# Mutating a minibinder against a Nif11 domain protein

The binder covers a patch of helices and loops on a Nif11 domain-containing protein from Halieaceae, where aromatic rings and prolines lie among charged side chains. It has 84 residues and meets this surface mainly through two helices and a loop. Every binding outcome and structure here comes from computation, not measurement.

Target sequence: MVNTLLREIELRLDALFAQLAEGFDAPPAQRLRLEGLLEAAALLGIATQAELEAVLTERYCAAFSCSPAEDFGAQWQRLFPFPQIPAMQRRAPVVPSTSDDL

Starting binder: MRVILDERNLLIEIEFDSEEEFELAVRMLTTRMRRAGGKALHDFIADGKHIIIYQISELGGFYNLENLLYNIADLVYRLRLLNQ

A model of the two together, with the target as the first chain:
Amino acid sequence: MVNTLLREIELRLDALFAQLAEGFDAPPAQRLRLEGLLEAAALLGIATQAELEAVLTERYCAAFSCSPAEDFGAQWQRLFPFPQIPAMQRRAPVVPSTSDDL
Amino acid sequence: MRVILDERNLLIEIEFDSEEEFELAVRMLTTRMRRAGGKALHDFIADGKHIIIYQISELGGFYNLENLLYNIADLVYRLRLLNQ
Repeated sequence: MVNTLLREIELRLDALFAQLAEGFDAPPAQRLRLEGLLEAAALLGIATQAELEAVLTERYCAAFSCSPAEDFGAQWQRLFPFPQIPAMQRRAPVVPSTSDDL
Repeated sequence: MRVILDERNLLIEIEFDSEEEFELAVRMLTTRMRRAGGKALHDFIADGKHIIIYQISELGGFYNLENLLYNIADLVYRLRLLNQ
């Protein structure tokens, strides 16, 4: 049961973490666009903040065989390289940046 | 945070304003290098709230170092927001 938006979020998370595993640092636009997708999922009620955190954790563990908290500590989701999961705030402007999306 | 970008020598120098920002940056860099394993494109030296990051692979180029700098700057920004 994969929602199309959640599926795209997972694919982009996998791409982000694959870049990190290859030693590359993603351009900021890649992370920011992903943050926009996370915000959209929350705004549309497709996923809660906790469900989005679980998705981040699952994709990180799939890529690195450990949890983000093990690598970055308890506040990991507020740290690089993770896209920020939106708080309980109402919609913020989401402006997709043009980027070298490689 | 104070930054020197040296494109000619493919390195970045960063001086952090606080120990907390410095320690998080070191943790981030260490973890990323560990997860990259033998594919790491850069290495770093850290001492006294000072970090020098330099390229060790032809694949990284200065573009990768610039991305890394932006991600470290975002880390510092997010930490400062938490401390407000």

Each round mutates the best binder so far, called the reference, and is compared with it.

## Round 1: A36L/L41N

Is A36L/L41N expected to keep, gain or lose binding? It is likely to lose binding. Binder Ala36 grazes target Leu20, Ala21 and Gly23, while the binder's Leu41 rests against target Gly23 and Phe24. The variant cannot be placed reliably, and neither mutation can be singled out. The start remains the reference.

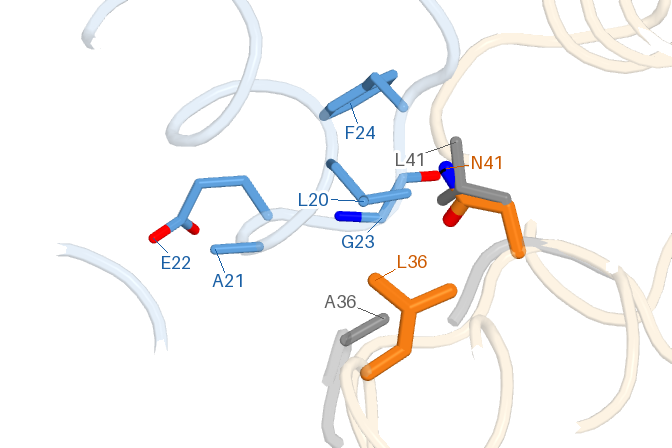
A36L/L41N near target Leu20 to Phe24, with old side chains gray, new ones orange and target residues blue. These views use one predicted model apiece and draw its polar contacts as dashes; the text goes by what most predictions agree on, which may be fewer bonds.

## Round 2: M28Y/T31E

Is M28Y/T31E predicted to strengthen or weaken binding? To weaken it. In the binder's first helix, Met28 touches target Phe80, and Thr31 hydrogen-bonds to the backbone of target Asp71. Glutamate might repel that aspartate, but no dependable pose confirms this.

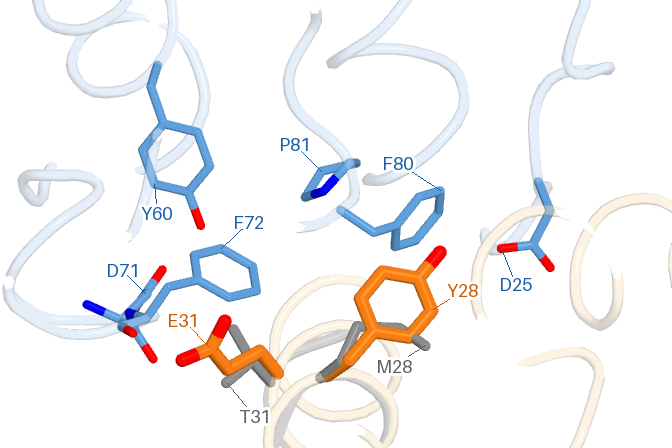
M28Y/T31E laid onto the reference pose, near target Asp71, Phe72 and Phe80.

## Round 3: T31A/K39R

What is the predicted verdict on T31A/K39R? Detrimental. Binder Ala31 touches target Asp71 without threonine's hydrogen bond, and Arg39 in the binder's loop loses lysine's salt bridge to target Glu22. The binder shifts, and its Arg78 leaves target Gln84. Keeping a charge does not guarantee keeping its partner.

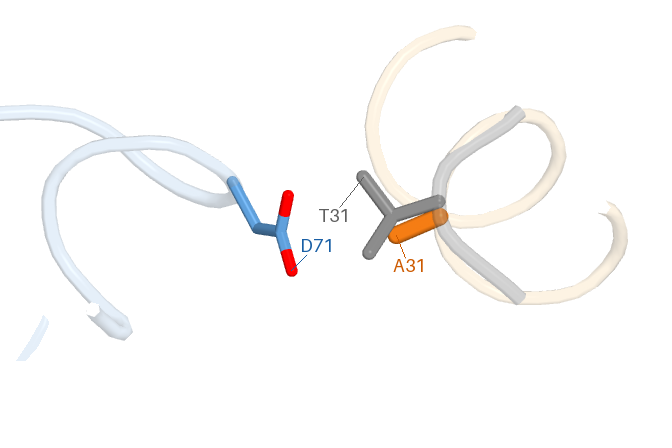
T31A beside target Asp71, with the old binder laid onto the new pose.

## Round 4: K39H/R78H

Is binding predicted to improve with K39H/R78H? No, it is far worse. Binder Lys39 and Arg78 form salt bridges with target Glu22 and Glu35, respectively. Histidine, shorter and mostly neutral, probably sustains neither, though the variant's placement is uncertain.

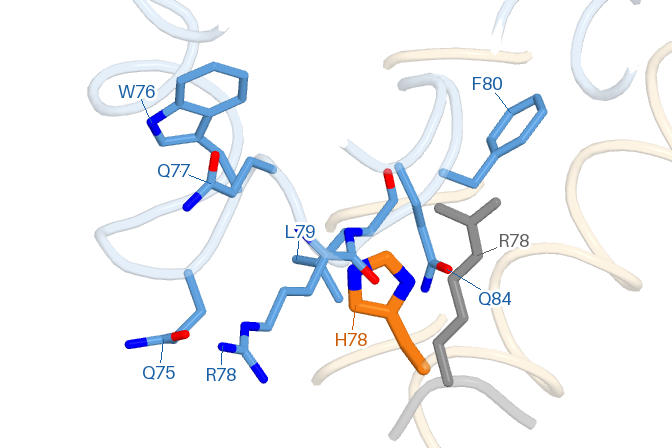
R78H laid onto the reference pose, near target Leu79, Phe80 and Gln84.

## Round 5: R78Y

Is R78Y likely to gain or lose affinity? It is likely to lose a great deal. From the second helix, binder Arg78 pairs with target Glu35, hydrogen-bonds to the target's Phe82 backbone and touches its Gln84. Tyrosine gives no reliable pose, suggesting that these contacts outweigh any repulsion from nearby target Arg31.

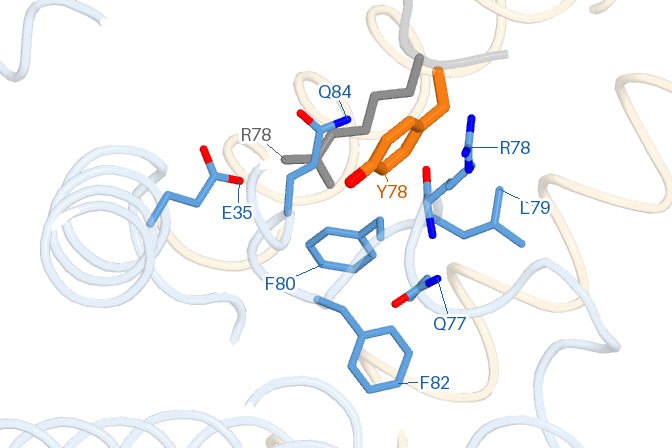
R78Y laid onto the reference pose, near target Glu35, Phe82 and Gln84.

## Round 6: R32M/R78F

Should R32M/R78F keep, gain or lose binding? A large loss is expected. Binder Arg32 lies against target Leu20 and pairs with target Asp25. Both replacements are nonpolar, so losing this salt bridge and binder Arg78's may explain why no clear pose emerges.

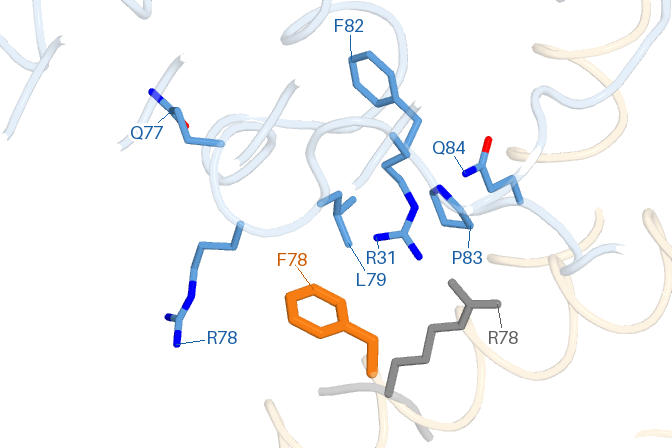
R78F near target Arg31, Phe82 and Gln84.

## Round 7: K39A/L82Y

Does K39A/L82Y strengthen or weaken predicted binding? It weakens it greatly. Alanine cannot pair with target Glu22, and tyrosine adds bulk where binder Leu82 meets target Arg78. The variant's contacts are uncertain, and the two effects are not separated.

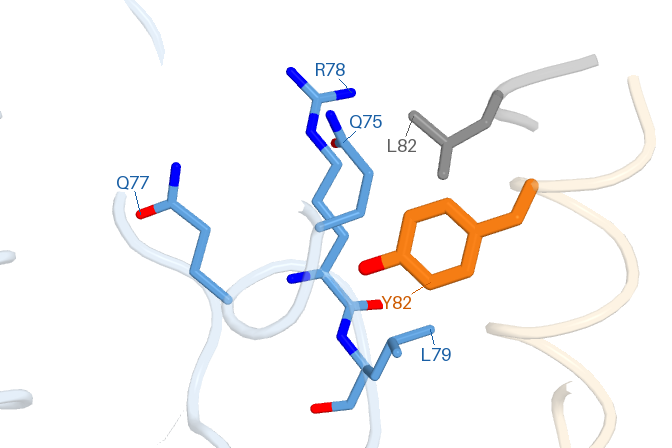
L82Y laid onto the reference pose, near target Gln75, Arg78 and Leu79.

## Round 8: L41A/N67S

What is the computed verdict on L41A/N67S? Strongly detrimental. Binder Asn67 hydrogen-bonds to the target's Asp25 backbone and lies along its Ala26 and Pro27. Shortening it along with binder Leu41 plausibly loosens the hold on this target loop, although no trustworthy pose is available.

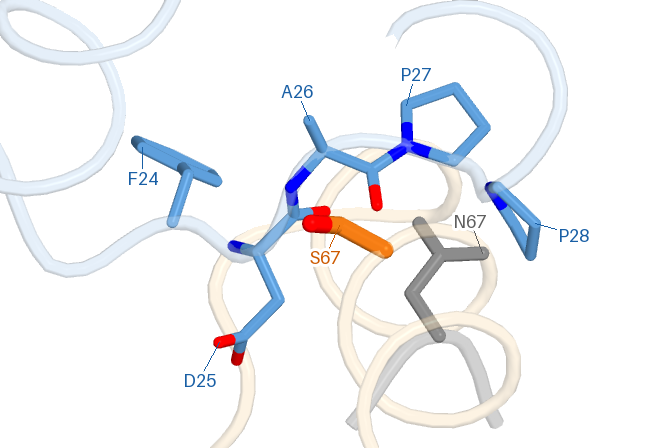
N67S laid onto the reference pose, near target Asp25, Ala26 and Pro27.

## Round 9: T31K/L68Y

Is modelled binding better with T31K/L68Y? No, much worse. Binder Thr31 sits against target Asp71 and Phe72, and binder Leu68 against target Asp25. Either larger replacement might crowd the interface, but the variant cannot be positioned with confidence.

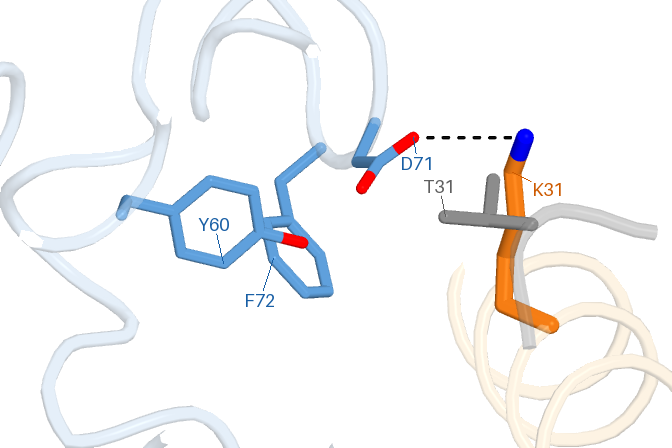
T31K near target Tyr60, Asp71 and Phe72.

## Round 10: K39D

Is K39D expected to keep, gain or lose binding? It is likely to lose heavily. Aspartate puts a negative charge where binder Lys39 pairs with target Glu22. The pose is unresolved, but this lone mutation suggests that the salt bridge matters.

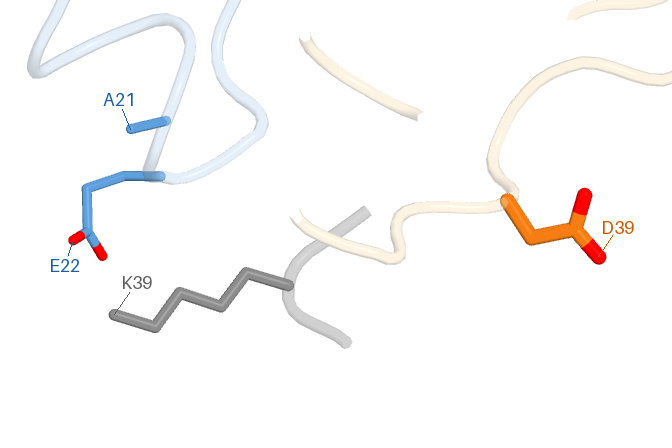
K39D laid onto the reference pose, near target Ala21 and Glu22.

## Round 11: L41Q/L59F

Is L41Q/L59F predicted to strengthen or weaken binding? Neither; it stays about the same. Binder Gln41 covers target Gly23 and Phe24 as leucine does, perhaps through its methylene groups. Binder Leu59 only brushes target Phe24, and its replacement makes no lasting contact. The start is still the reference.

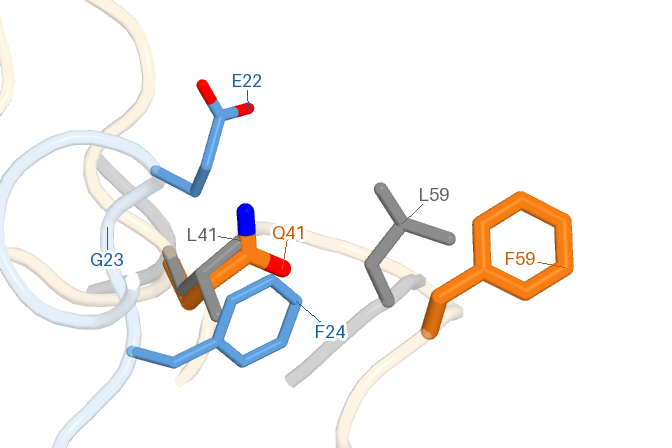
L41Q/L59F near target Gly23 and Phe24, with the old binder laid onto the new pose.

## Round 12: M33K/A36L

What is the predicted verdict on M33K/A36L? Beneficial. Binder Leu36 settles against target Ala21 and Gly23, which alanine only grazes. Binder position 33 has no stable target contact before or after, yet neither mutation can be credited alone. Both enter the reference.

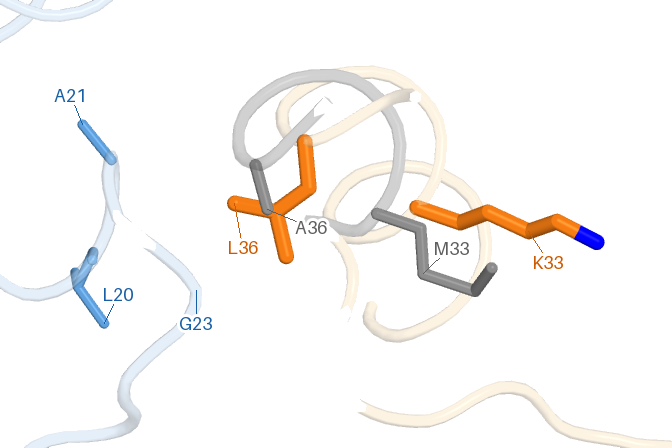
M33K/A36L with target Leu20, Ala21 and Gly23.

## Round 13: T31A/L36A

Is predicted binding better with T31A/L36A? Yes, better. Binder Ala31 gives up a hydrogen bond but stays against target Asp71 and Phe72, while binder position 36 returns to a light touch. Elsewhere, binder Arg34 gains a hydrogen bond to the target's Phe64 backbone, and binder Arg35 and Lys39 gain packing against target Tyr60 and Glu22, respectively. Smaller side chains may let the helix seat better. The reference becomes T31A/M33K.

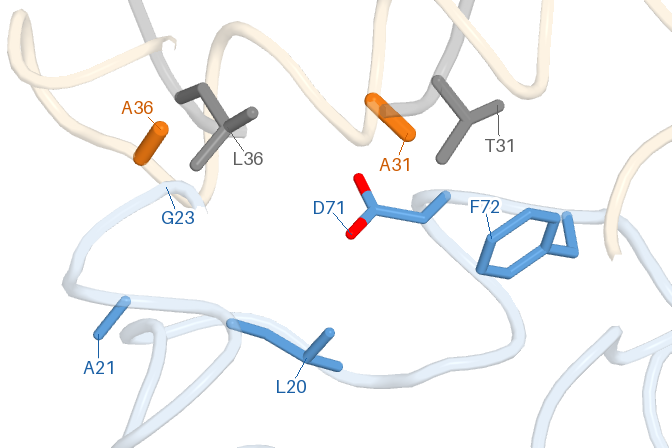
T31A/L36A near target Ala21, Gly23, Asp71 and Phe72.

## Round 14: R34N/N64K

Is R34N/N64K likely to gain or lose affinity? A large loss is likely. Binder Asn34 loses arginine's links to target Asp71 and Phe64. Binder Lys64 still touches target Phe24 but lacks asparagine's hydrogen bonds to target Asp25. Either loss could contribute.

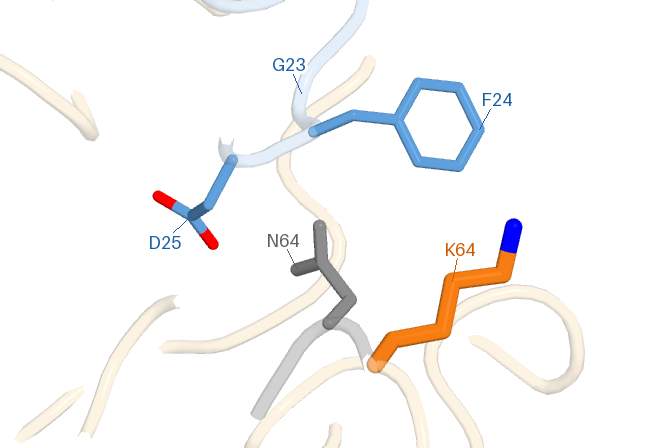
N64K near target Gly23, Phe24 and Asp25.

## Round 15: K39I/Y63M

Should K39I/Y63M keep, gain or lose binding? It is expected to lose heavily. Binder Ile39 drops the salt bridge to target Glu22, and binder Met63 loses tyrosine's faint contact with target Pro27. The pose shifts, and new contacts from binder Arg78 to target Leu79 and Phe80 apparently fail to compensate.

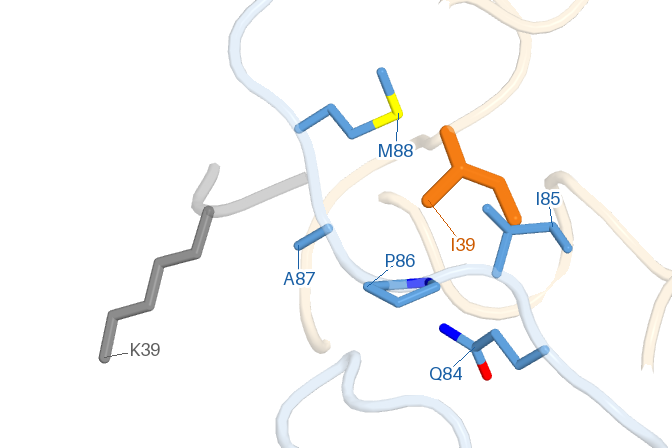
K39I with target Gln84 to Met88, the old binder laid onto the new pose.

## Round 16: N64Y

Does N64Y strengthen or weaken predicted binding? Neither; it roughly holds. Binder Tyr64 stays against target Phe24 without asparagine's hydrogen bonds to target Asp25, and binder Leu41 loses touch with target Gly23. Those bonds seem dispensable here, perhaps because aromatic packing compensates. The reference is unchanged.

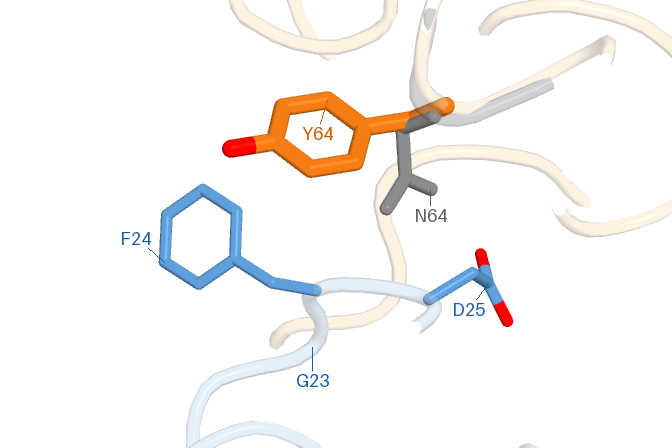
N64Y near target Gly23, Phe24 and Asp25.

## Round 17: A31H/L68K

What is the computed verdict on A31H/L68K? Detrimental. Binder His31 adds hydrogen bonds to target Tyr60 and Asp71, and binder Lys68 adds a salt bridge to target Asp25. However, binder Arg34 and Asn64 each lose a hydrogen bond, and binder Arg35 trades target Tyr60 for Asp71. These mixed changes do not clearly explain the decline.

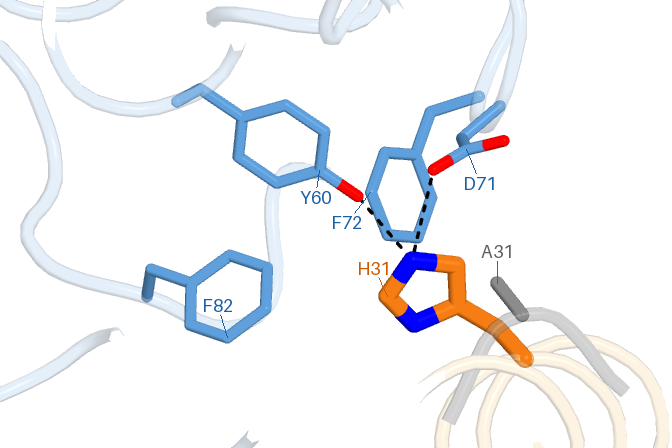
A31H near target Tyr60, Asp71, Phe72 and Phe82.

## Round 18: R35Q

Is modelled binding better with R35Q? Yes, better. Binder Gln35 keeps arginine's contact with target Phe64 and replaces its packing against target Tyr60 with a hydrogen bond. Binder Arg32 also gains hydrogen bonds to the target backbone at Leu20 and Gly23. A shorter, neutral amide may suit this aromatic patch, and R35Q joins the reference.

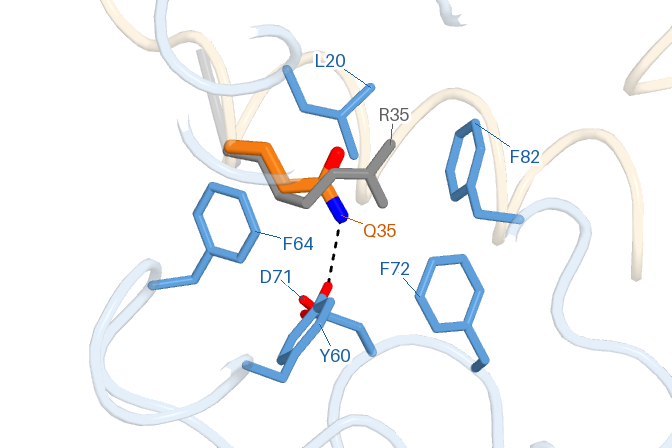
R35Q near target Leu20, Tyr60 and Phe64.

## Round 19: M28F/L82Y

Is M28F/L82Y likely to gain or lose affinity? Likely neither; affinity probably holds. Binder Phe28 reaches target Phe80 while keeping methionine's contact with target Pro81. Binder Tyr82 retains target Arg78 and Leu79 and adds a hydrogen bond to target Gln75. The extra contacts bring no evident benefit, and neither mutation is kept.

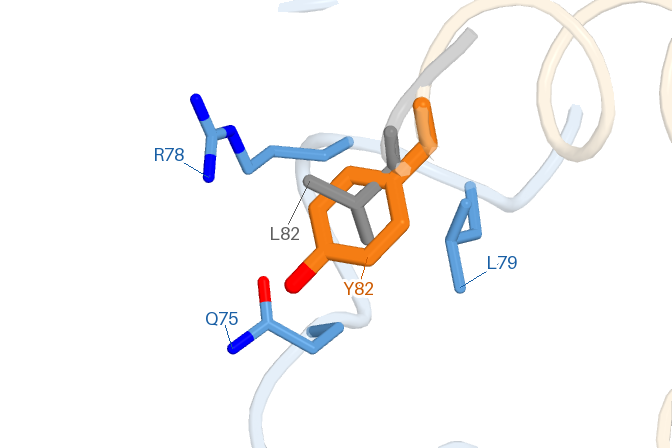
L82Y near target Gln75, Arg78 and Leu79.

## What the target asks of a binder

The best design overall is T31A/M33K/R35Q, with a confidently modelled interface and far better predicted binding than the start.

Final binder: MRVILDERNLLIEIEFDSEEEFELAVRMLTARKRQAGGKALHDFIADGKHIIIYQISELGGFYNLENLLYNIADLVYRLRLLNQ

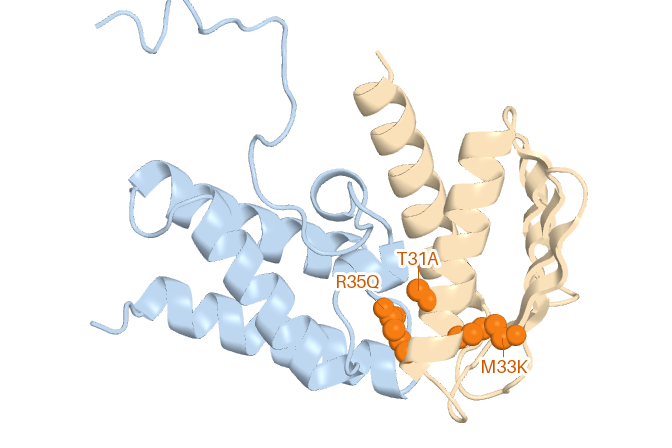
The final complex, with the target pale blue, the binder pale orange and the T31A/M33K/R35Q side chains as orange spheres.

The predictions favor positive side chains facing the target's acids. The evidence is clearest for binder Lys39 and Arg78, opposite target Glu22 and Glu35. Binder Arg32 and Arg34, opposite target Asp25 and Asp71, are supported only by paired mutations.

On the binder's first helix, they favor glutamine at 35 for hydrogen bonding to target Tyr60 and, less certainly, a small residue at 31. Lys33 is retained in the binder with no established role. On the second helix, binder Asn67 and Asn71 bond to the target's loop backbone and binder Asp74 pairs with target Arg31, though the last two positions go untested.

Binder positions 28, 41, 64 and 82 tolerate some replacements that preserve packing. The predictions argue against replacing binder Lys39 or Arg78, placing bulky or charged residues at binder position 31, or shortening binder positions 41 and 67 together.